Q: What is the target, and where does the binder sit on it?

A: It is an acylphosphatase from Hydrogenothermaceae. The binder, an antibody Fv, is modelled against a strand near the target's C-terminus, the adjoining sheet and a neighbouring helix. None of these binders has been made or assayed; all structures and outcomes are computed.

Q: I number each chain sequentially, with HC for the binder's heavy chain and LC for its light chain.

Target: MQLHIIFAGRVQGVGFRKFVKKVANQMNVRGFVRNLPDGTVEVLAEADEETLKNFFQAIENGPPLASVNGIRYEFLEKEGGFDEFKIEY

Starting design: VH: QVQLVQSGAEVKKPGASVKVSCKAFGYNSKLYTLHWVRQAPGQGLEWVGWINPLFDKTNYAQKFQGRVTMTRDTSISTAYMELSRLRSDDTAVYYCARSKGPYGYLDIWGQGTMVTVSS VL: DIQMTQSPSSVSASVGDRVTIACRASESITSYLNWYQQRPGKAPQLLIYAASTLQSGVPSRFSGSGSGTDFTLTINSLQPEDFATYYCQQSYSNNPTFGGGTKLEIK

A model of the two together, with the target as the first chain:
Amino acid sequence: MQLHIIFAGRVQGVGFRKFVKKVANQMNVRGFVRNLPDGTVEVLAEADEETLKNFFQAIENGPPLASVNGIRYEFLEKEGGFDEFKIEY
Amino acid sequence: QVQLVQSGAEVKKPGASVKVSCKAFGYNSKLYTLHWVRQAPGQGLEWVGWINPLFDKTNYAQKFQGRVTMTRDTSISTAYMELSRLRSDDTAVYYCARSKGPYGYLDIWGQGTMVTVSS
Amino acid sequence: DIQMTQSPSSVSASVGDRVTIACRASESITSYLNWYQQRPGKAPQLLIYAASTLQSGVPSRFSGSGSGTDFTLTINSLQPEDFATYYCQQSYSNNPTFGGGTKLEIK
């Protein structure tokens, strides 16, 4: 299963991508995180449903310097897209 | 076909509570955020709150905080909004609506439930 | 909360006219702006999402533009069935908010 997330607010330039990758590696979540041109952060995570829910809970507030004002997401019923978690540029 | 079907109209007295239901058809409703939006007669749309699939977390507009409770029963694909300590200015049509995709737009709306609060 | 201001509050126009409705956000919402049509006695319907993307089944005479704080809904060649109230809504924050609405009356 995949979880596609967009974080809005003061989320770029605050260590957000590094934070997400660290949590993903700790929880064996695959996928990527990247900055989008509109100032948001995109996460695409792949794991089982329970792991994805716990992963979301662990990252939803971002690192200490972040200010998350909005979160949008969608569960996707597909798998097999990723073998690690990367920061994409 | 994808749709949201709401419970019927309610007439309540001030101080009472109302619980409106919203049943989902044609999609896996446990994976989507559901919003509640109301519209007083002759007025615009007002966001009440949402309930999400991530541990049934809720978020309510400040003016309803402490008076509204949103819940769901995923076994019957049904969400609920309960509004307590009703006042006459709570008279409105209450809509449920599905949030879609990473842009957070409301693509499917229920038919609305009229709640009338009169003494 | 992010305030959404629509103008005008009402407009009267003839079939075939071009109508423009404005929506302004109190702070940048990037492109997370959606438009809804509500016909009298009916639930709202999604017209446009992400500022400019038409929902499936929406006629091409509808278009949206803008980013940041200033957004526009345009209806080209107004039809009788376009008599409705139009709402903008930001979905940038966790507390989405609607504009006050623009009532379109066919003259």

The first design is HC L31V/Y103D. HC Leu31 rests against target Phe75 and Glu77, while HC Tyr103 grazes target Arg72. What happens?

A: It ranks far below the start, with no reliable binding pose. Valine shortens a packing side chain and aspartate replaces a ring with a charge, so either could be responsible.

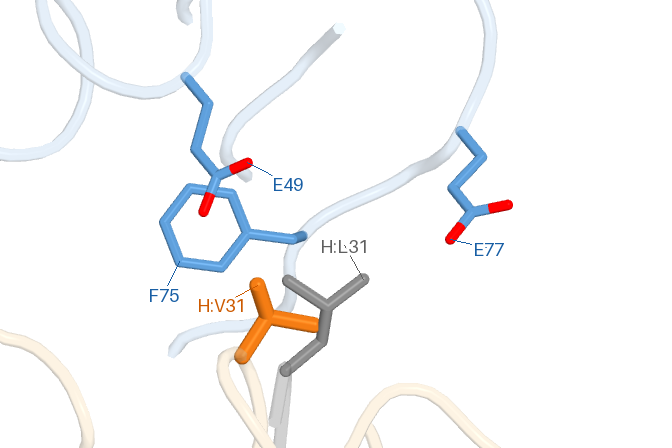
HC L31V near target Glu49, Phe75 and Glu77, with the old side chain gray, the new one orange and target residues blue. Each close-up shows one of several predicted models, with close polar atoms joined by dashes; the text goes by what most predictions agree on, which may be fewer bonds.

Q: What about HC P102Q with LC T30Y/N94Q? HC Pro102 contacts target His4, Ile6 and Arg72, LC Thr30 touches target Asp38, and LC Asn94 hydrogen-bonds to the target backbone at Asn69 and Ile71.

A: This greatly underperforms the start in silico and cannot be placed with confidence. All three side chains grow, which may crowd closely fitted spots.

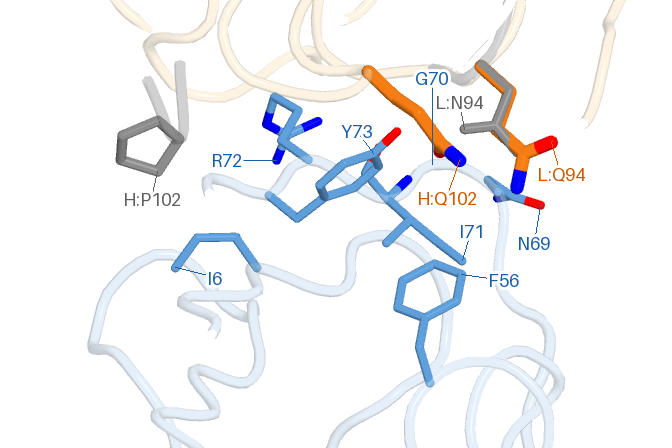
HC P102Q and LC N94Q, overlaid on the earlier pose, near target Ile6, Asn69, Ile71 and Arg72.

Q: And HC N28S with LC T30E? HC Asn28 hydrogen-bonds to target Glu77, and LC Thr30 lies against target Asp38.

A: It comes out far behind the start in the prediction, and its pose is uncertain. Glutamate may repel Asp38, and serine may be too short to reach Glu77.

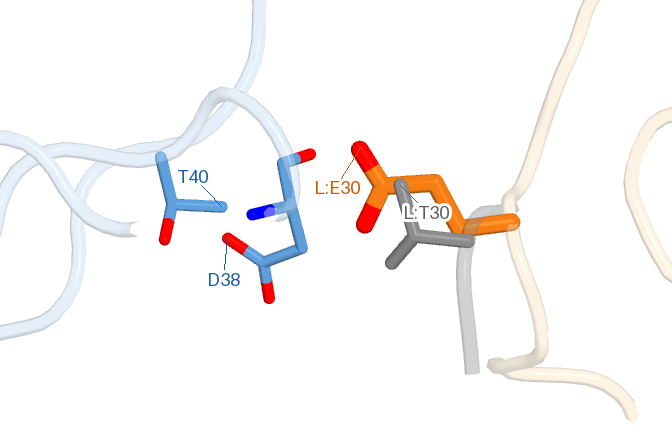
LC T30E beside target Asp38 and Thr40.

Q: HC N28H/P53V changes that same asparagine, plus a proline that sits against target Tyr73 and Phe75. How does it fare?

A: It ranks much lower than the start. No dependable pose shows why, though proline restricts the backbone and its removal might reshape CDR-H2.

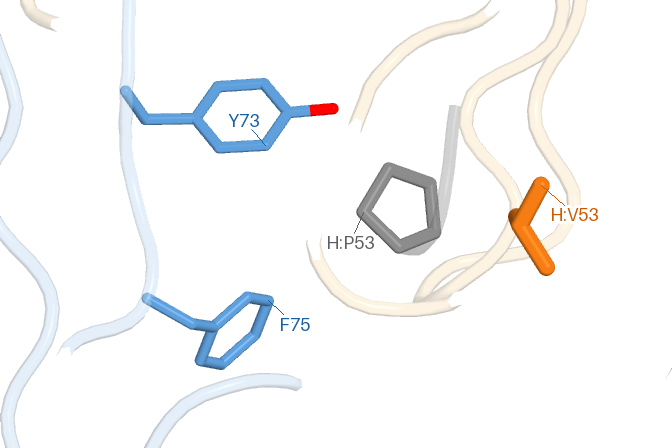
HC P53V, overlaid on the earlier pose, beside target Tyr73 and Phe75.

Q: Next is HC K30R with LC Y32F. HC Lys30 only brushes target Glu49, while LC Tyr32 hydrogen-bonds to target Asp38 and leans on target Arg72.

A: The modelled interface improves greatly, making this the best design so far, and both changes carry forward. HC Arg30 forms a salt bridge with Glu49. LC Phe32 gives up the Asp38 bond but lies against target Ile6, Thr40 and Arg72. That arginine gains hydrogen bonds to LC Ser93 and Asn94 and loses one to HC Pro102. The charge pair or the repacking could be helping, but their effects cannot be separated.

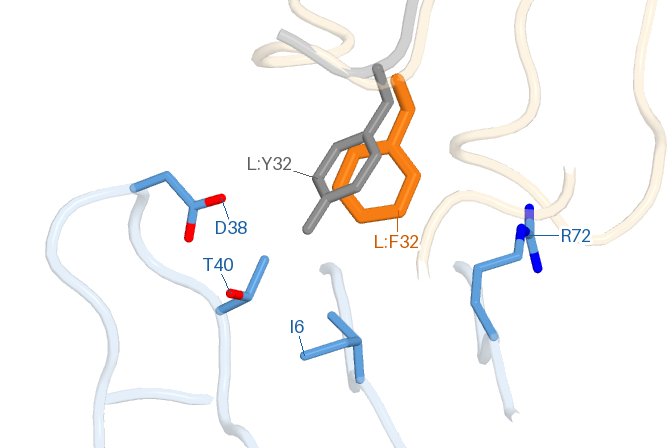
LC Y32F among target Ile6, Asp38, Thr40 and Arg72.

Q: From there, what does HC L31W with LC S91I do? HC Leu31 contacts target Phe75 and Glu77, and the LC Ser91 backbone hydrogen-bonds to target Arg72.

A: The pair is predicted to destabilize the complex severely, leaving no trustworthy pose. Both replacements are bulkier and may simply not fit.

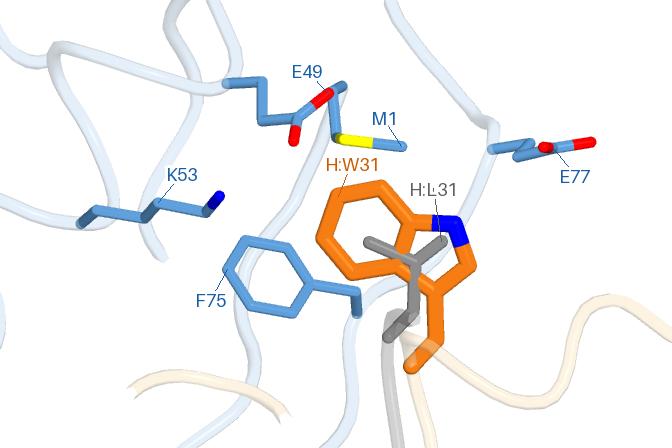
HC L31W near target Met1, Glu49, Phe75 and Glu77.

Q: How about HC P102T with LC F32Y? HC Pro102 sits on target His4 and Ile6, and LC Phe32 on target Ile6, Thr40 and Arg72.

A: It ranks lower than the best design so far. HC Thr102 meets target Tyr73 instead of His4 and Ile6. LC Tyr32 hydrogen-bonds to Arg72 but leaves Ile6 and Thr40, and LC Ser93 and Asn94 lose their bonds to Arg72. Thinner coverage of the sheet may be the cost, though neither change can be blamed alone.

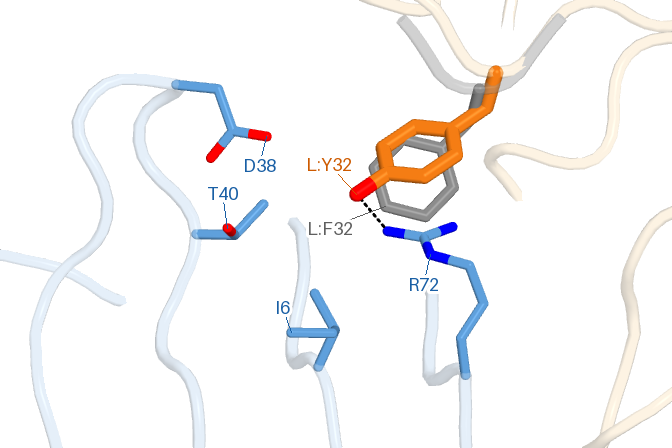
LC F32Y with target Ile6, Asp38, Thr40 and Arg72.

Q: Then comes HC P53L with LC Y92P/S93F. HC Pro53 touches target Tyr73 and Phe75, LC Tyr92 contacts target Ala8 and Gly9, and the backbones of LC Tyr92 and Ser93 both bond to target Arg72.

A: This falls far behind in the prediction, with no convincing placement. Moving prolines into or out of loops could distort them, including the stretch of CDR-L3 that holds Arg72.

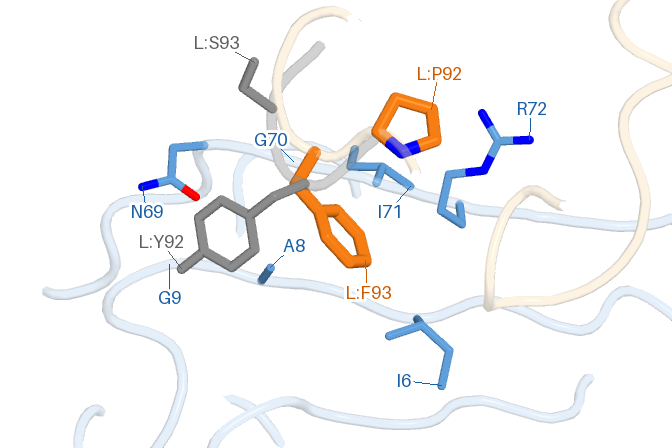
LC Y92P/S93F near target Ala8, Gly9 and Arg72.

Q: What of HC N52R/L54F/P102T? HC Asn52 scarcely reaches target Tyr73, HC Leu54 nestles among target Lys53, Phe56, Tyr73 and Phe75, and HC Pro102 covers target His4 and Ile6.

A: It outperforms the best design so far in silico, and all three changes are kept. HC Arg52 hydrogen-bonds to the backbone of target Ile71. HC Phe54 retains leucine's partners and adds target Leu3, plausibly filling this largely hydrophobic patch better. HC Thr102 touches His4, Ile6 and Tyr73, and its backbone bonds to target Arg72. Some contacts go, including HC Pro53 with Phe75. Since P102T also appears in a lower-ranked design, its value may depend on its company.

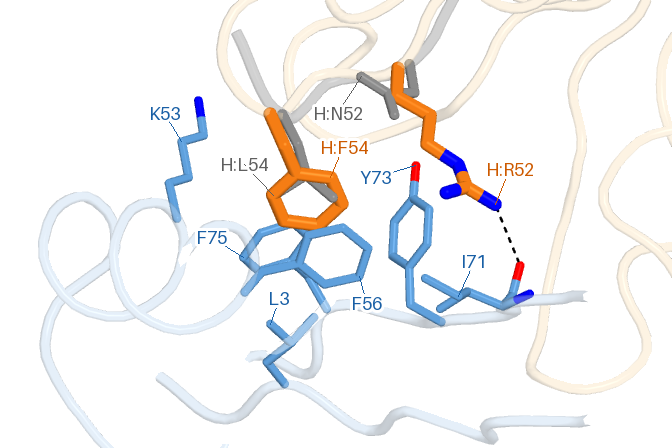
HC N52R/L54F with target Leu3, Phe56, Ile71, Tyr73 and Phe75.

Q: Now take HC S99E with LC F32Y. HC Ser99 has no consistent target contact, and LC Phe32 at this stage rests only on target Arg72.

A: This comes out ahead in the prediction and becomes the best design so far, with both changes retained. HC Glu99 just brushes target Tyr73, and LC Tyr32 rests on Arg72 as phenylalanine does. The contacts do not explain the gain.

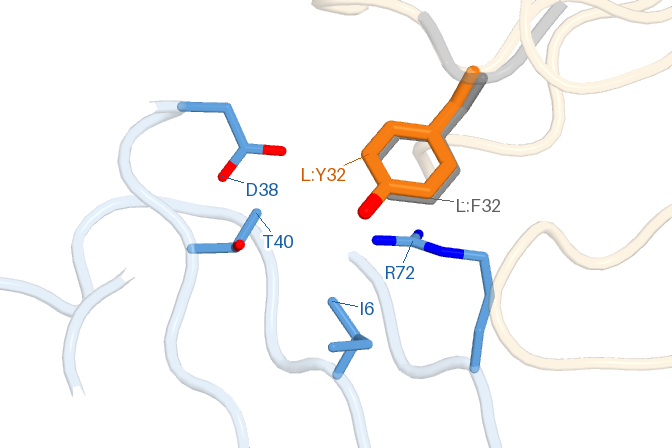
LC F32Y near target Arg72, Ile6, Asp38 and Thr40.

Q: And HC K57R with LC Y92Q? HC Lys57 forms a salt bridge with target Glu60. LC Tyr92 lies against target Ala8, with its backbone bonded to target Arg72.

A: The modelled interface deteriorates sharply. The salt bridge and backbone bond both survive, and LC Tyr32 even gains hydrogen bonds to target Asp38 and Arg72, but LC Gln92 no longer covers Ala8. Losing the ring is a plausible cause, although HC Arg57 may contribute.

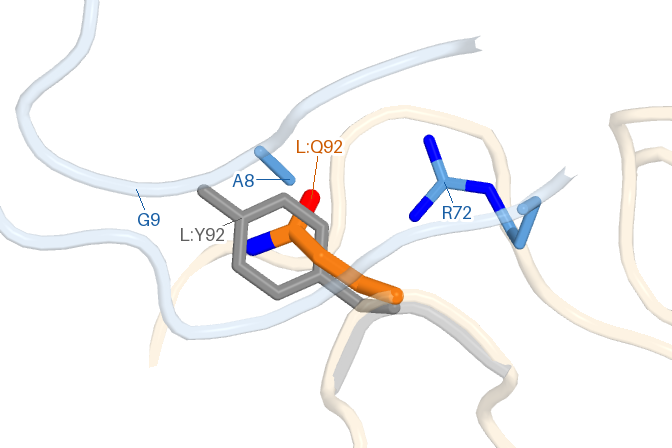
LC Y92Q beside target Ala8, Gly9 and Arg72.

Q: HC Y103N/G104H replaces two residues that only skim target Arg72. What follows?

A: It underperforms the best design so far in silico. HC Asn103 stays marginal, while HC His104 presses against Arg72 and bonds to the backbone of target Ile71. LC Thr30 loses target Asp38. Replacing a flexible glycine may strain the loop by more than the new contacts repay.

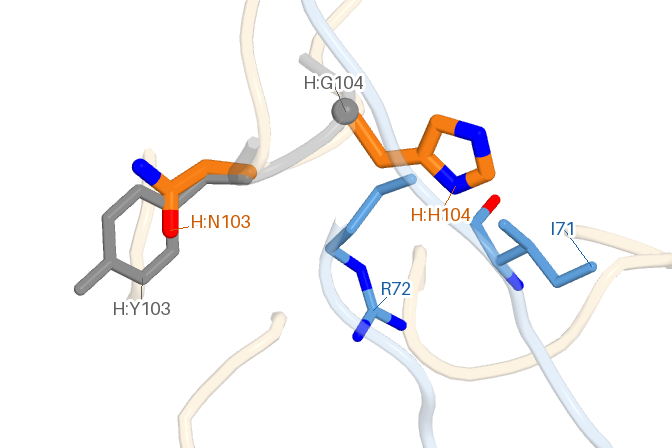
HC Y103N/G104H next to target Ile71 and Arg72.

Q: What about HC R30W/Y103W? HC Arg30 has the salt bridge with target Glu49, and HC Tyr103 lightly touches target Arg72.

A: It ranks about level, so the best design so far stands. Each tryptophan makes only glancing contact with the old partner. The salt bridge disappears, but so does a close approach of like charges between HC framework Arg72 and target Lys53. These may offset each other, or the bridge may matter little.

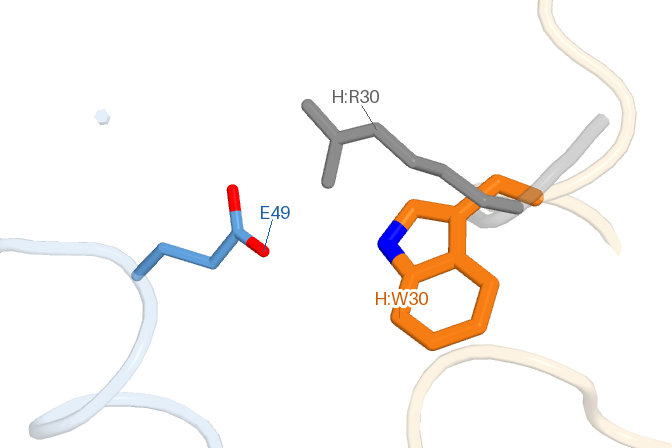
HC R30W beside target Glu49.

Q: Consider HC L31V with LC Y32T/N94G. HC Leu31 now touches target Glu49 and Phe75, LC Tyr32 meets target Arg72, and LC Asn94 runs along target Asn69, Gly70 and Ile71.

A: The combination is predicted to destabilize the complex greatly. HC Val31 keeps only Phe75, and LC Gly94 keeps only the backbone bond to Asn69. LC Thr32 still meets Arg72, but LC Ser91 loses its bond there. The smaller side chains probably loosen several spots at once.

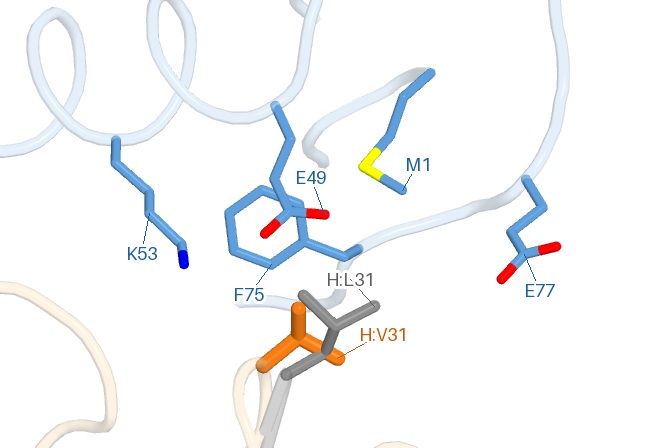
HC L31V near target Glu49, Lys53, Phe75 and Glu77.

Q: How does HC K57L/K100A with LC S93T fare? The lysines form salt bridges with target Glu60 and Glu74 respectively, while LC Ser93 grazes target Asn69 and Gly70.

A: It ranks far lower. Both bridges vanish, as do the hydrogen bonds from HC Thr33 to target Tyr73. New contacts, including a backbone bond from LC Thr93 to target Arg72, apparently cannot make up for these losses.

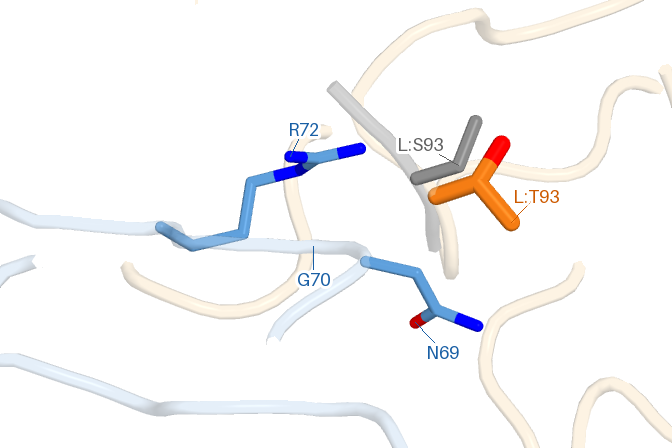
LC S93T with target Asn69, Gly70 and Arg72.

Q: And HC T33A/F54S? HC Thr33 hydrogen-bonds to target Tyr73, and HC Phe54 sits among target Leu3, Lys53, Phe56, Tyr73 and Phe75.

A: It comes out behind in the prediction. HC Ala33 has no lasting contact. HC Ser54 hydrogen-bonds to Tyr73 but packs only against Phe56, suggesting that the new polar bonds do not fully replace what the ring and threonine supply.

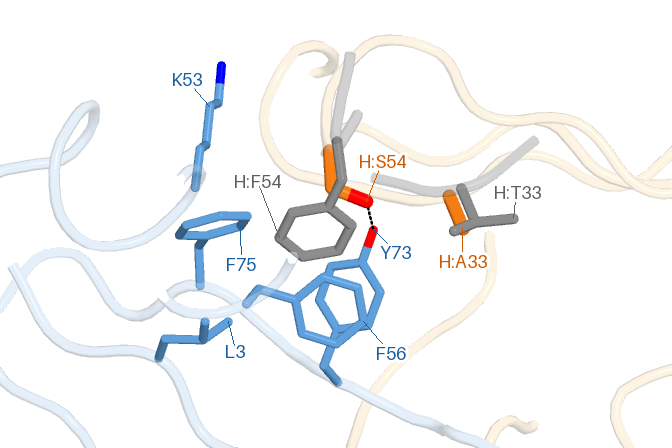
HC T33A/F54S among target Leu3, Phe56, Tyr73 and Phe75.

Q: Which design is best overall?

A: The one formed by adding HC S99E and LC F32Y, which ranks far above the start and has a confidently predicted interface. It carries HC K30R/N52R/L54F/S99E/P102T, with the LC back at its starting sequence.

Final design: VH: QVQLVQSGAEVKKPGASVKVSCKAFGYNSRLYTLHWVRQAPGQGLEWVGWIRPFFDKTNYAQKFQGRVTMTRDTSISTAYMELSRLRSDDTAVYYCAREKGTYGYLDIWGQGTMVTVSS VL: DIQMTQSPSSVSASVGDRVTIACRASESITSYLNWYQQRPGKAPQLLIYAASTLQSGVPSRFSGSGSGTDFTLTINSLQPEDFATYYCQQSYSNNPTFGGGTKLEIK

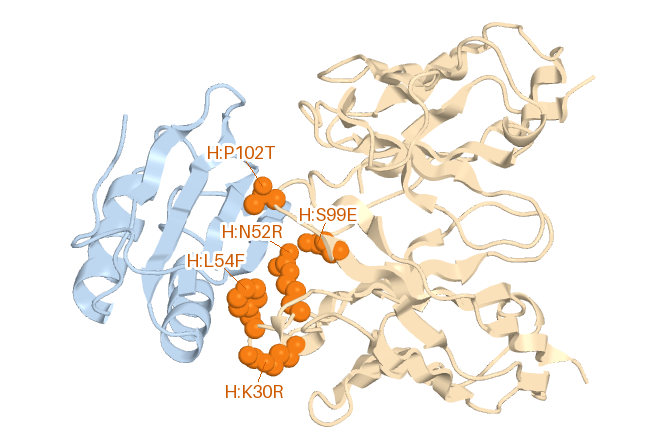
The final complex, with the target pale blue, the binder pale orange and side chains that differ from the start as orange spheres.

Q: So what does this target want from a binder?

A: The changes come in groups, so preferences at single positions are inferences. The predictions favor hydrogen bonds along the target strand from Asn69 to Tyr73, supplied by HC Thr33, HC Arg52, LC Asn94 and the backbones of HC Thr102, LC Ser91 and LC Tyr92.

Around these they favor aromatic packing: HC Phe54 in the patch formed by target Leu3, Phe56, Tyr73 and Phe75, LC Tyr92 on target Ala8, and tyrosine or phenylalanine at LC 32 against target Arg72. They also favor positive side chains at HC 57 and 100, facing target Glu60 and Glu74, whereas the HC Arg30 bridge appears replaceable.

Lower-ranked designs suggest what to avoid: resizing HC Leu31, replacing HC Pro53 or Gly104, disturbing LC 91 to 94, trading packing rings for small polar groups, and putting an acid beside target Asp38.